The target was bacterial phosphoenolpyruvate--glycerone phosphotransferase.

Target sequence: MATNAPTRVKKLFNKVEDIVPESLAGLAAAHPDIVTIDAANNVVLRAGGPTPGKVGLISGGGSGHEPLHGGFVGFGMLDAAAAGNVFTSPVPDQMEAATRAVDGGAGVLHIVKNYTGDVLNFQMAAELVAGEIEVASVVTNDDVAVQDSLYTAGRRGVGVTVLVEKIAGAAAEAGKSLADVTATAVKVNGQGRSMGLALSSCIVPAAGTPTFELGDDEVEVGIGIHGEPGRRREKLASVDEMAEWLVSPIVSDLGLGRGDTVLAFVNGMGGTPLIELYVAFNSVARILGGQGIAIGRSLVGNYITSLEMAGFSVTLLKLDEELIRLWDAPVHTAALRWGA

Starting binder sequence: SRKEVYRRFSLAITEGFIEYYEKYPGQIDEDKESVKQFIEVLLEAFRKIKKKELVKLLEEMNKKLEKTDDPEEKAKIFLKYFKKILKKLREEAQ

Predicted starting complex, target first:
Amino acid sequence: MATNAPTRVKKLFNKVEDIVPESLAGLAAAHPDIVTIDAANNVVLRAGGPTPGKVGLISGGGSGHEPLHGGFVGFGMLDAAAAGNVFTSPVPDQMEAATRAVDGGAGVLHIVKNYTGDVLNFQMAAELVAGEIEVASVVTNDDVAVQDSLYTAGRRGVGVTVLVEKIAGAAAEAGKSLADVTATAVKVNGQGRSMGLALSSCIVPAAGTPTFELGDDEVEVGIGIHGEPGRRREKLASVDEMAEWLVSPIVSDLGLGRGDTVLAFVNGMGGTPLIELYVAFNSVARILGGQGIAIGRSLVGNYITSLEMAGFSVTLLKLDEELIRLWDAPVHTAALRWGA
Amino acid sequence: SRKEVYRRFSLAITEGFIEYYEKYPGQIDEDKESVKQFIEVLLEAFRKIKKKELVKLLEEMNKKLEKTDDPEEKAKIFLKYFKKILKKLREEAQ
């Protein structure tokens, strides 16, 4: 008698439905001084409760992009993050719970990635607290792989989301008003652009198969963090060439040139070894330097991931003295820490 | 109120779908990822306001759409179900 038992998906989990709540429990167990978990709503909360008189900052999205967003909850950054199922938006009740939990009497800013589910669910959550809590929002839309046009849903929110969370978080921690924190978030989103590529796919545990197929010598340029189709496929090339593919559209879209100073953020998508990210950063630095663009600050690592996807993305943020000061401000989260 | 918020968003999405896909029935395949996300939003809303019949209508629609390849026929199925949903949402407003 032959058996045709299916092969188990080679990932770390007990049950598919428990991946998100067990991931959150693990985050809190590892970092009890930084976060607590609202297990009923799958919300990561800054330990110690809301800060009276401080603007509350929340974000949220599908799980699978860690440390985005729950790994950025803590002093100087997010006050809460709602976690949906893998690659699936959290529901409005989760975002409402996060909003209420962080309200210190100065209003709450929603930091929203530009995906249909996230935009609608955050809009509903804002309506659920209307008349009780003042809510503002910023919708991040930095991915230059999608053309801005009247015929599309608009650009996806990707790497700049991390920078908005850090810099707006610093403004909120400094006691700025909801209007000022929101204006800071809008400024960061307007001055940052991103482009990425994939070297390999990833497997969502519930699906059990790769999100897309990619040949051994193929690169998907302009890939989305959920495996959405990119701009084009290219043959595998040198890192200098691949970095040029990412940097050139960003520089063009922002209008960067000689004398500009940027934050250069090289993000590894989850599965790219750190040594390769620094190889890629070196190429990015040479390209920018050749154009007279200075790197004032940098971030290198796996910060907005797509499970185990290999590849990298580049985010460039045009800096001024204000953004540098806010970036340098102290932060203490599971994923980012300096000065605190 | 929570019920009122979920009903208002559900009504707006439903009305927009009918208006758009009556005009552009062939567009439904081009929009399929966005449509999927809208339907997920609606399913959660209907579950939260305990409208099991509306959830059942969306689930029946999805099953029929899986069996259909022609975009124009998909749009006809889609519109049929959303017009039923609209009628039920408007009846509750009375």
């Amino acid at each position: 008698m032959a058996t045709n038992a299916p092969t188990r998906v080679k990932k770390l989990f007990n049950k598919v439905e428990d991946i998100v709540p067990e991931s959150l429990a693990g985050l809190a167990a590892a970092h009890p001084d930084i976060v607590t978990i609202d297990a009923a709503n799958n919300v990561v909360l800054r330990a110690g409760g809301p800060t009276p008189g401080k603007v509350g900052l929340i974000s949220g999205g599908g799980s699978g992009h860690e440390p985005l967003h729950g790994g950025f909850v803590g002093f100087g950054m997010l006050d809460a993050a709602a976690a949906g199922n893998v690659f699936t938006s959290p529901v409005p009740d989760q975002m409402e719970a996060a909003t209420r939990a962080v309200d210190g009497g100065a209003g709450v800013l929603h930091i929203v990635k530009n995906y249909t589910g996230d935009v609608l669910n955050f809009q509903m959550a804002a309506e659920l607290v209307a008349g009780e809590i003042e809510v503002a929002s910023v919708v991040t839309n930095d991915d230059v792989a999608v053309q801005d046009s009247l015929y599309t849903a608009g650009r996806r929110g990707v790497g700049v989301t991390v920078l908005v969370e850090k810099i707006a978080g610093a403004a909120a921690e400094a006691g700025k008003s909801l209007a000022d924190v929101t204006a800071t978030a809008v400024k960061v989103n307007g001055q940052g652009r991103s482009m990425g590529l994939a070297l390999s796919s990833c497997i969502v545990p519930a699906a059990g198969t790769p999100t897309f197929e990619l040949g051994d010598d193929e690169v998907e340029v302009g890939i989305g963090i959920h495996g959405e189709p990119g701009r084009r496929r290219e043959k595998l090339a040198s890192v200098d060439e691949m970095a040029e593919w990412l940097v050139s559209p960003i520089v063009s879209d922002l209008g960067l040139g000689r004398g500009d100073t940027v934050l250069a953020f090289v993000n590894g998508m989850g599965g790219t070894p750190l040594i390769e990210l620094y190889v890629a950063f070196n190429s990015v630095a040479r390209i920018l330097g050749g154009q007279g663009i200075a790197i004032g600050r940098s971030l290198v690592g796996n910060y907005i991931t797509s499970l185990e996807m290999a590849g990298f993305s580049v985010t460039l943020l045009k800096l001024d003295e204000e953004l540098i000061r806010l970036w340098d401000a102290p932060v203490h989260t599971a994923a980012l820490r300096w000065g605190a | 109120s929570r019920k009122e918020v979920y009903r208002r968003f559900s009504l707006a999405i439903t009305e927009g779908f009918i208006e758009y896909y009556e005009k552009y029935p062939g567009q439904i395949d081009e929009d399929k990822e966005s449509v999927k996300q809208f339907i997920e939003v609606l399913l959660e809303a209907f579950r939260k306001i305990k409208k099991k019949e509306l959830v059942k209508l969306l689930e029946e629609m999805n099953k029929k759409l899986e069996k259909t390849d022609d975009p124009e026929e998909k749009a006809k199925i889609f519109l049929k179900y959303f017009k039923k949903i609209l009628k039920k949402l408007r009846e509750e407003a009375q």

All structures and binding changes were computed rather than measured, and reflect how a predictive model rated each variant's interface.

## Candidate 1: Q37M and V41L

Q37M and V41L changed the binder's third helix. Q37 had touched target T116 and hydrogen-bonded to the backbone of T116 and G117, while V41 rested against target L120. The candidate was predicted to bind worse than the starting design, which remained the incumbent, or best design so far.

L41 reached target M124 as well as L120, but M37 merely lay against target G117. Losing the amide's hydrogen bonds was a plausible cost, although the two mutations' effects could not be separated.

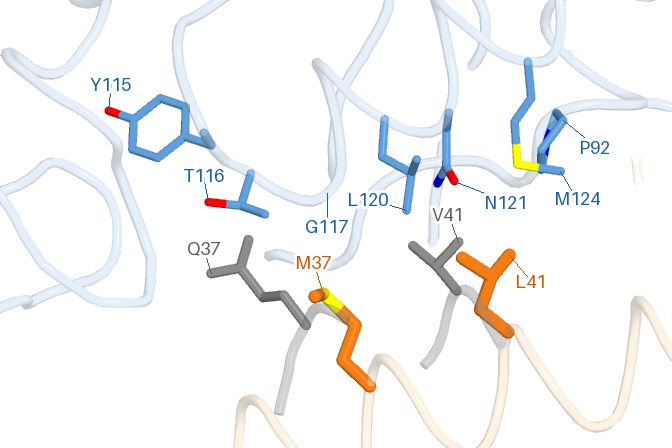
Q37M and V41L near target T116, G117, L120 and M124, with old side chains in gray, new ones in orange and target residues in blue. Only one of the repeated predictions is pictured each time, with dashes for its possible hydrogen bonds; the text goes by what most predictions agree on, which may be fewer bonds.

## Candidate 2: V41T

V41T exchanged a methyl group for a hydroxyl on the valine beside target L120. Predicted affinity decreased, and valine stayed.

T41 hydrogen-bonded to target N121 but left L120, and binder Q37 lost its hold on target T116 and G117. The new polar contact apparently could not repay the lost nonpolar packing and the disturbance one helical turn away.

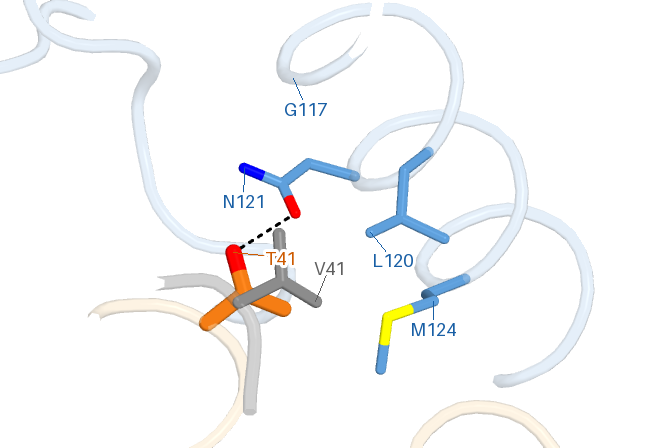
V41T beside target G117, L120, N121 and M124.

## Candidate 3: Y6K and E40D

Y6K replaced a first-helix tyrosine that lay against target P92 and M124 and hydrogen-bonded to D93. E40D shortened a third-helix glutamate that only grazed target T88. The modelled interaction became far weaker, and neither mutation was kept.

The binder could no longer be placed reliably, so its new contacts were unknown. Y6K was the likelier cause, since a flexible, charged lysine is a poor substitute for a ring on a nonpolar surface, but it was not tested alone.

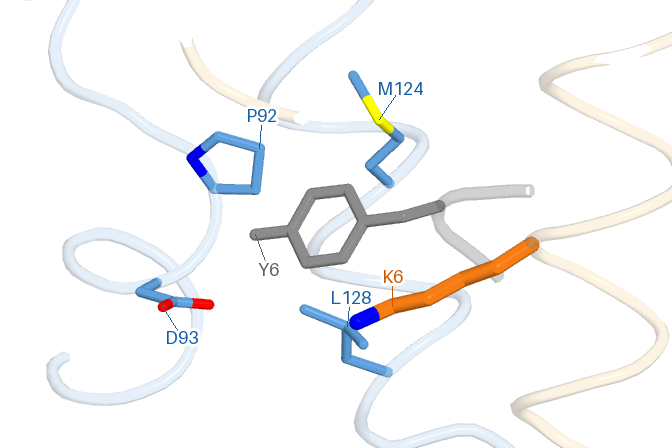
Y6K, superimposed on the incumbent's pose, near target P92, D93, M124 and L128.

## Candidate 4: V5E and A75L

V5E put a carboxylate where the first helix met target E127 and L128. It came with A75L, at a fifth-helix position with no lasting target contact. This pair was predicted to bind much worse and was dropped.

Again, no dependable binding arrangement emerged. Repulsion between binder E5 and target E127 was a reasonable explanation, though an effect of L75 on the binder's fold could not be excluded.

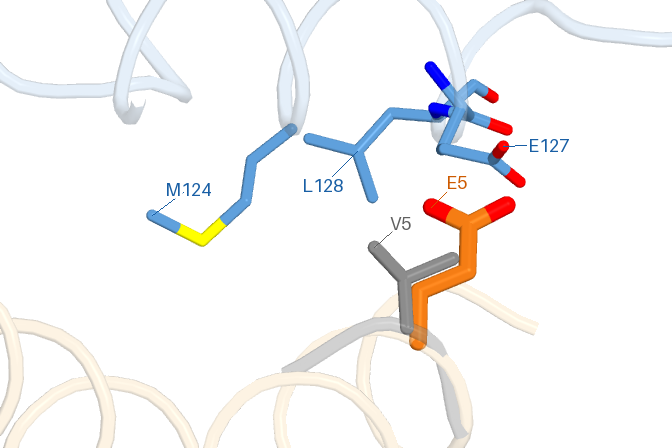
V5E, overlaid on the incumbent's pose, beside target M124, E127 and L128.

## Candidate 5: Q37Y

Q37Y substituted an aromatic ring for the glutamine that bonded to the target backbone at T116 and G117. The modelled interaction got weaker, leaving the incumbent in place.

Y37 touched target T88, S89 and G117 and hydrogen-bonded to S89. The original backbone bonds vanished, however, as did the packing of binder Y6, V41 and E44 against target P92, L120 and V91, respectively. Accommodating the ring probably shifted the binder away from these contacts.

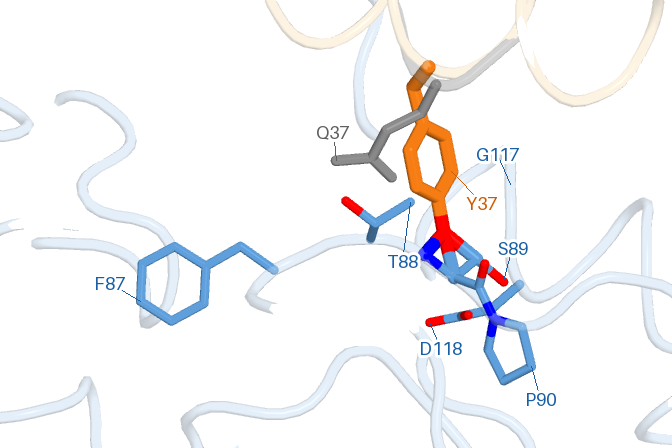
Q37Y near target T88, S89 and G117, with the old binder superimposed on the new pose.

## Candidate 6: E44Y

E44Y changed a third-helix glutamate that leaned on target V91. Predicted affinity increased, and the candidate became the incumbent.

Y44 covered both V91 and P92 of the target and hydrogen-bonded to D93. Tyrosine seemed to suit this mixed patch, offering a ring to the nonpolar residues and a hydroxyl to an aspartate that glutamate would tend to repel.

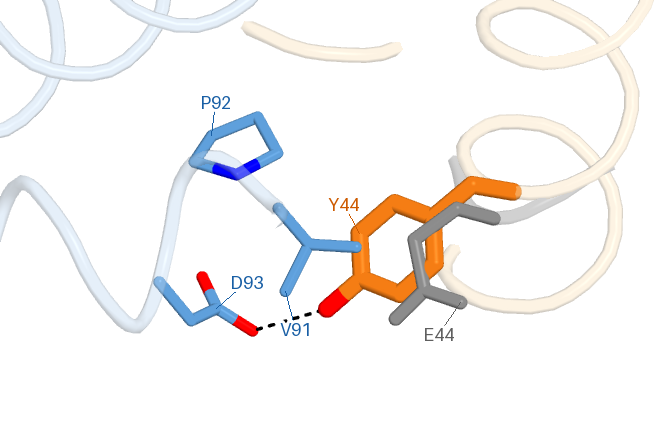
E44Y beside target V91, P92 and D93.

## Candidate 7: Y44L

Y44L put leucine in place of the tyrosine now contacting target V91, P92 and D93. The candidate was predicted to bind worse, so Y44 was retained.

L44 still touched V91 and P92 but could not hydrogen-bond to D93. The comparison suggested that tyrosine's hydroxyl, and perhaps its flat shape, supplied something that hydrophobicity alone did not.

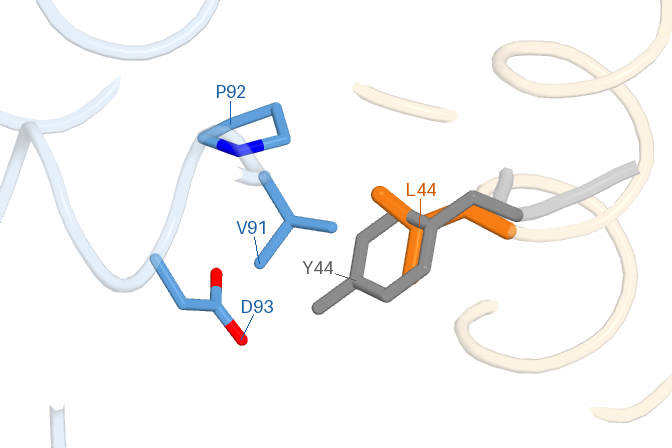
Y44L beside target V91, P92 and D93.

## Candidate 8: I18V

I18V trimmed a first-helix residue that had no persistent contact with the target. The modelled interaction got stronger, and V18 was carried forward.

V18 did not engage the target either. Elsewhere, binder Y20 gained contact with target Y151, while binder F38 largely withdrew from target T116 and L120. The helices may have settled differently, but the contacts did not clearly explain the gain.

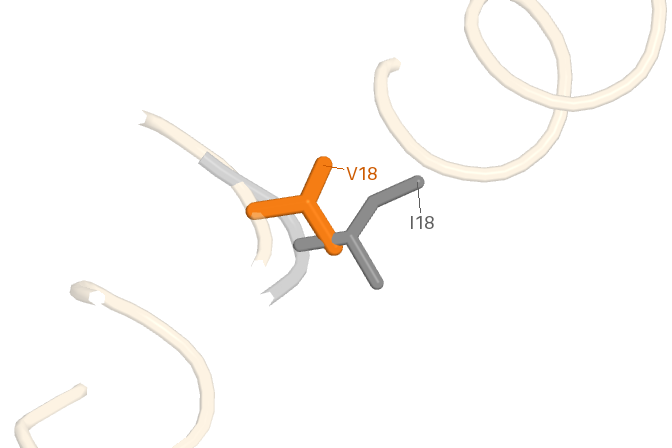
I18V, with no target residue near enough to be drawn.

## Candidate 9: F9H and F38I

F9H replaced a first-helix ring lying against target L120, Q123 and M124, and F38I replaced a third-helix ring that now only brushed target T116 and L120. Together they were predicted to bind better, and both entered the incumbent.

H9 stayed against Q123 and M124 and added a hydrogen bond to target E127, while I38 settled onto T116. Histidine may have suited the polar edge of this patch, and isoleucine may have fitted more snugly, but neither could be credited alone.

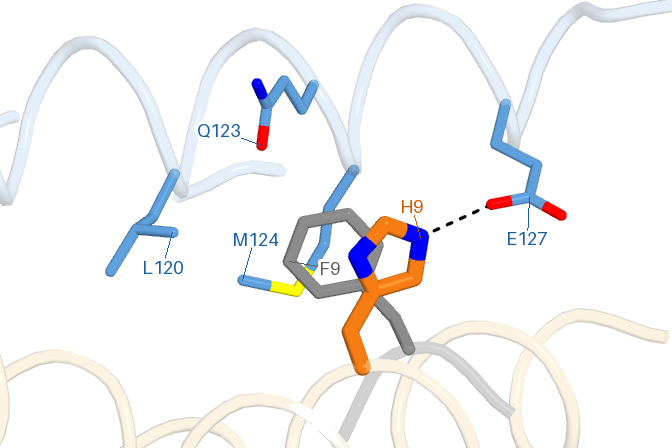
F9H among target L120, Q123, M124 and E127.

## Candidate 10: Y20I and I39V

Y20I altered a first-helix residue touching target Y151, while I39V shortened a third-helix residue without a regular target partner. Predicted affinity increased, making this the new incumbent.

I20 met both L150 and Y151 of the target, and V39 remained out of contact. Binder Y24 and Q27 also reached L150, and the backbone of binder I13 hydrogen-bonded to Y151. A smaller residue at position 20 plausibly let this target loop approach more closely, although I39V may have contributed.

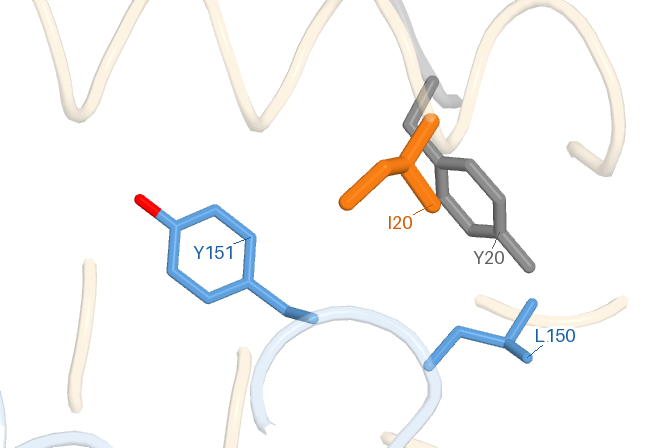
Y20I beside target L150 and Y151.

## Candidate 11: R8F and V41E

R8F replaced the first-helix arginine that formed a salt bridge with target E127, and V41E placed a charge against target L120. Predicted affinity decreased sharply, and both mutations were discarded.

F8 found no stable partner, E41 remained against L120, and binder H9 lost its hydrogen bond to E127. Removing a charge pair and pressing a carboxylate against leucine were both likely penalties, in unknown proportions.

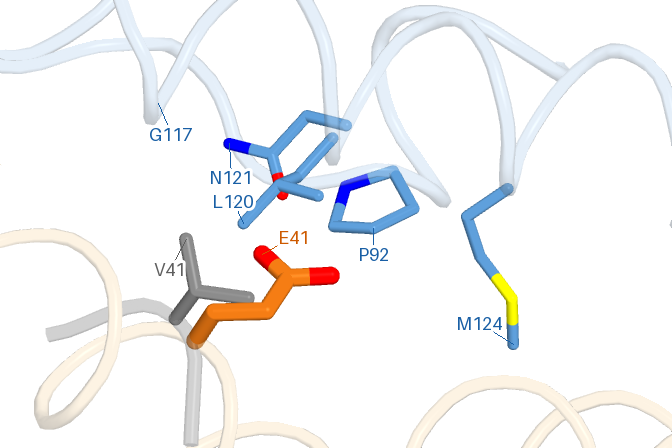
V41E near target P92, L120, N121 and M124.

## Candidate 12: H9F and Q37E

H9F restored phenylalanine where histidine touched target Q123 and M124 and bonded to E127. Q37E made an acid of the amide that bonded to the target backbone at T116 and G117. The result was a weaker modelled interaction, and the incumbent stood.

E37 preserved the backbone bonds, whereas F9 touched E127 without hydrogen-bonding. Some contacts with target L150 and Y151 also disappeared. These losses, or the cost of shielding E37's charge from water, could have accounted for the decline.

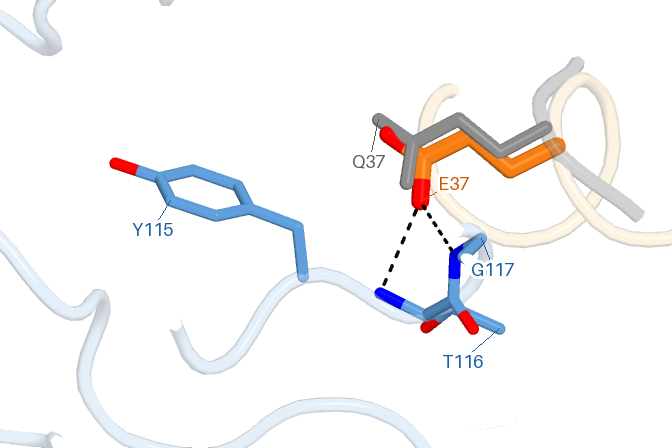
Q37E beside target Y115, T116 and G117.

## Candidate 13: I13K

I13K changed a first-helix residue whose side chain touched target L120 and whose backbone bonded to target Y151. The lysine variant was predicted to bind worse and was set aside.

K13 kept the L120 contact and hydrogen-bonded to target Q123, but the Y151 bond was gone. Binder H9 also lost its bond to target E127, and binder I20 left target L150. The long side chain seemingly gained its new partner at its neighbors' expense.

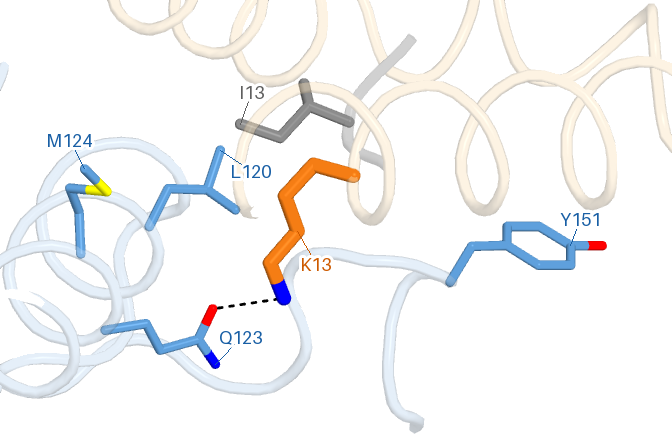
I13K among target L120, Q123, M124 and Y151.

## Candidate 14: S34Y

S34Y enlarged a third-helix serine that hydrogen-bonded to target T116 and S149. The modelled interaction weakened, so serine was kept.

Y34 rested on T116 without either bond, while binder I20 and Q27 lost target L150 and binder I13 lost its bond to target Y151. A short side chain could bridge these two target loops, whereas the bulky ring probably held the binder away.

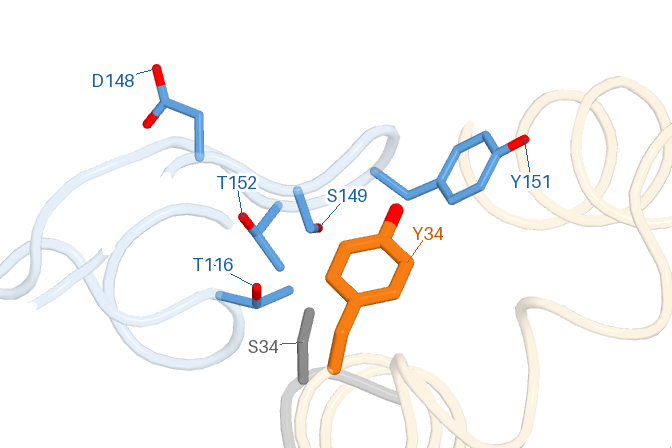
S34Y near target T116, D148, S149 and Y151.

## Candidate 15: I13W

I13W introduced a large aromatic group at the isoleucine contacting target L120 and Y151. Predicted affinity decreased, and I13 remained.

W13 lay against target L120 and M124 and hydrogen-bonded to Q123. As with lysine, the backbone bond to Y151 was lost, along with binder H9's bond to target E127 and binder I20's contact with target L150. Such similar losses from dissimilar residues pointed to size as the shared problem.

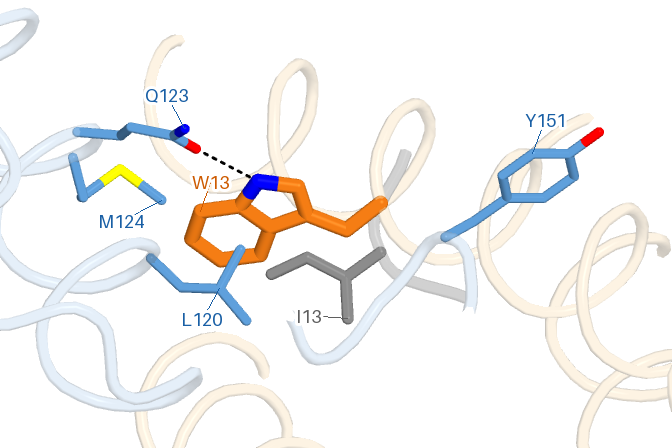
I13W among target L120, Q123, M124 and Y151.

## Candidate 16: Y24G

Y24G removed a side chain that extended from a binder loop to target L150. Predicted affinity was essentially unchanged, and the incumbent kept Y24.

G24 made no consistent target contact, and binder E33 parted from target E228. Neither lost contact appeared to contribute much.

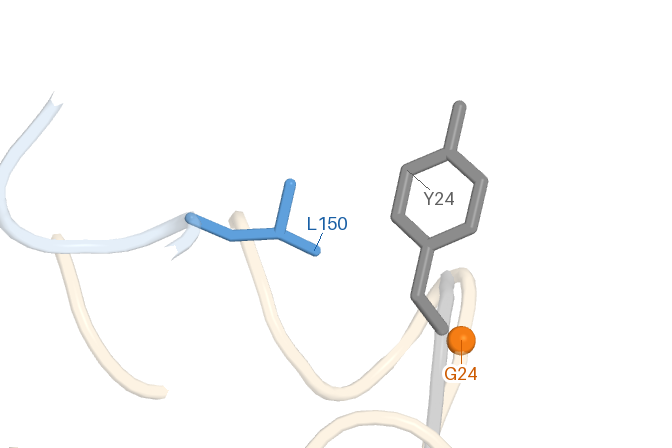
Y24G beside target L150.

## Candidate 17: H9S and E33K

H9S shortened the histidine contacting target Q123, M124 and E127, while E33K reversed the charge of a third-helix residue touching target E228. The candidate was predicted to bind worse and was not adopted.

K33 touched E228 without forming a salt bridge, and S9 reached only M124. Binder R8 lost its salt bridge to E127, and some contacts with target L150 and Y151 disappeared. Serine was probably too short to do histidine's job, though E33K's share was unresolved.

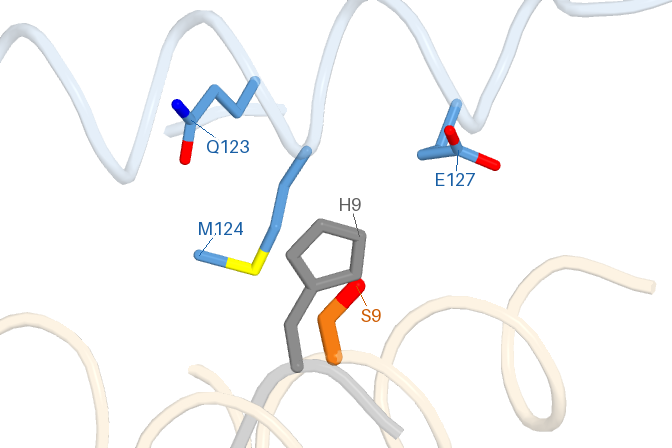
H9S beside target Q123, M124 and E127.

## The final design

Candidate 10 was the best overall. It carried E44Y, I18V, F9H, F38I, Y20I and I39V, had a confidently modelled interface, and was predicted to bind far better than the starting design.

Final binder sequence: SRKEVYRRHSLAITEGFVEIYEKYPGQIDEDKESVKQIVEVLLYAFRKIKKKELVKLLEEMNKKLEKTDDPEEKAKIFLKYFKKILKKLREEAQ

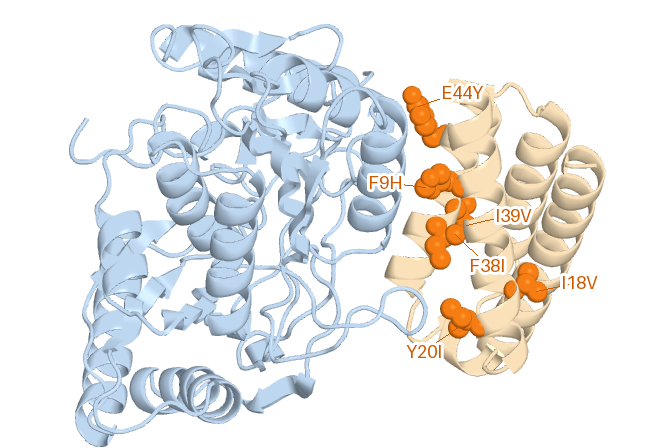
The final complex, with the target in pale blue, the binder in pale orange and side chains that differ from the start as orange spheres.

## What the predictions favored

Along the target helix from L120 to L128, the predictions favored nonpolar packing bordered by polar partners. The binder supplied compact hydrophobic residues at V5, I13 and V41 and a ring at Y6, while R8 and H9 offered target E127 a positive charge and a hydrogen bond. Around target V91 to E96, binder Y6 and Y44 combined ring packing with hydrogen bonds to D93, and binder R2 and K48 added salt bridges.

At the target's loops, the preferred designs used binder Q37's amide against the backbone of T116 and G117, and binder S34's small hydroxyl between T116 and S149. Binder I20, Y21 and I38 provided nonpolar surface for target Y151, with I20 also reaching L150, whereas binder Y24 appeared dispensable.

The predictions disfavored larger side chains at binder positions 13, 34 and 37, a polar one at 41, and leucine or glutamate at 44. Paired mutations also argued, less directly, against charges at 5 and 6 and against giving up R8 or H9. A new hydrogen bond did not improve predicted binding when it came at the cost of established ones.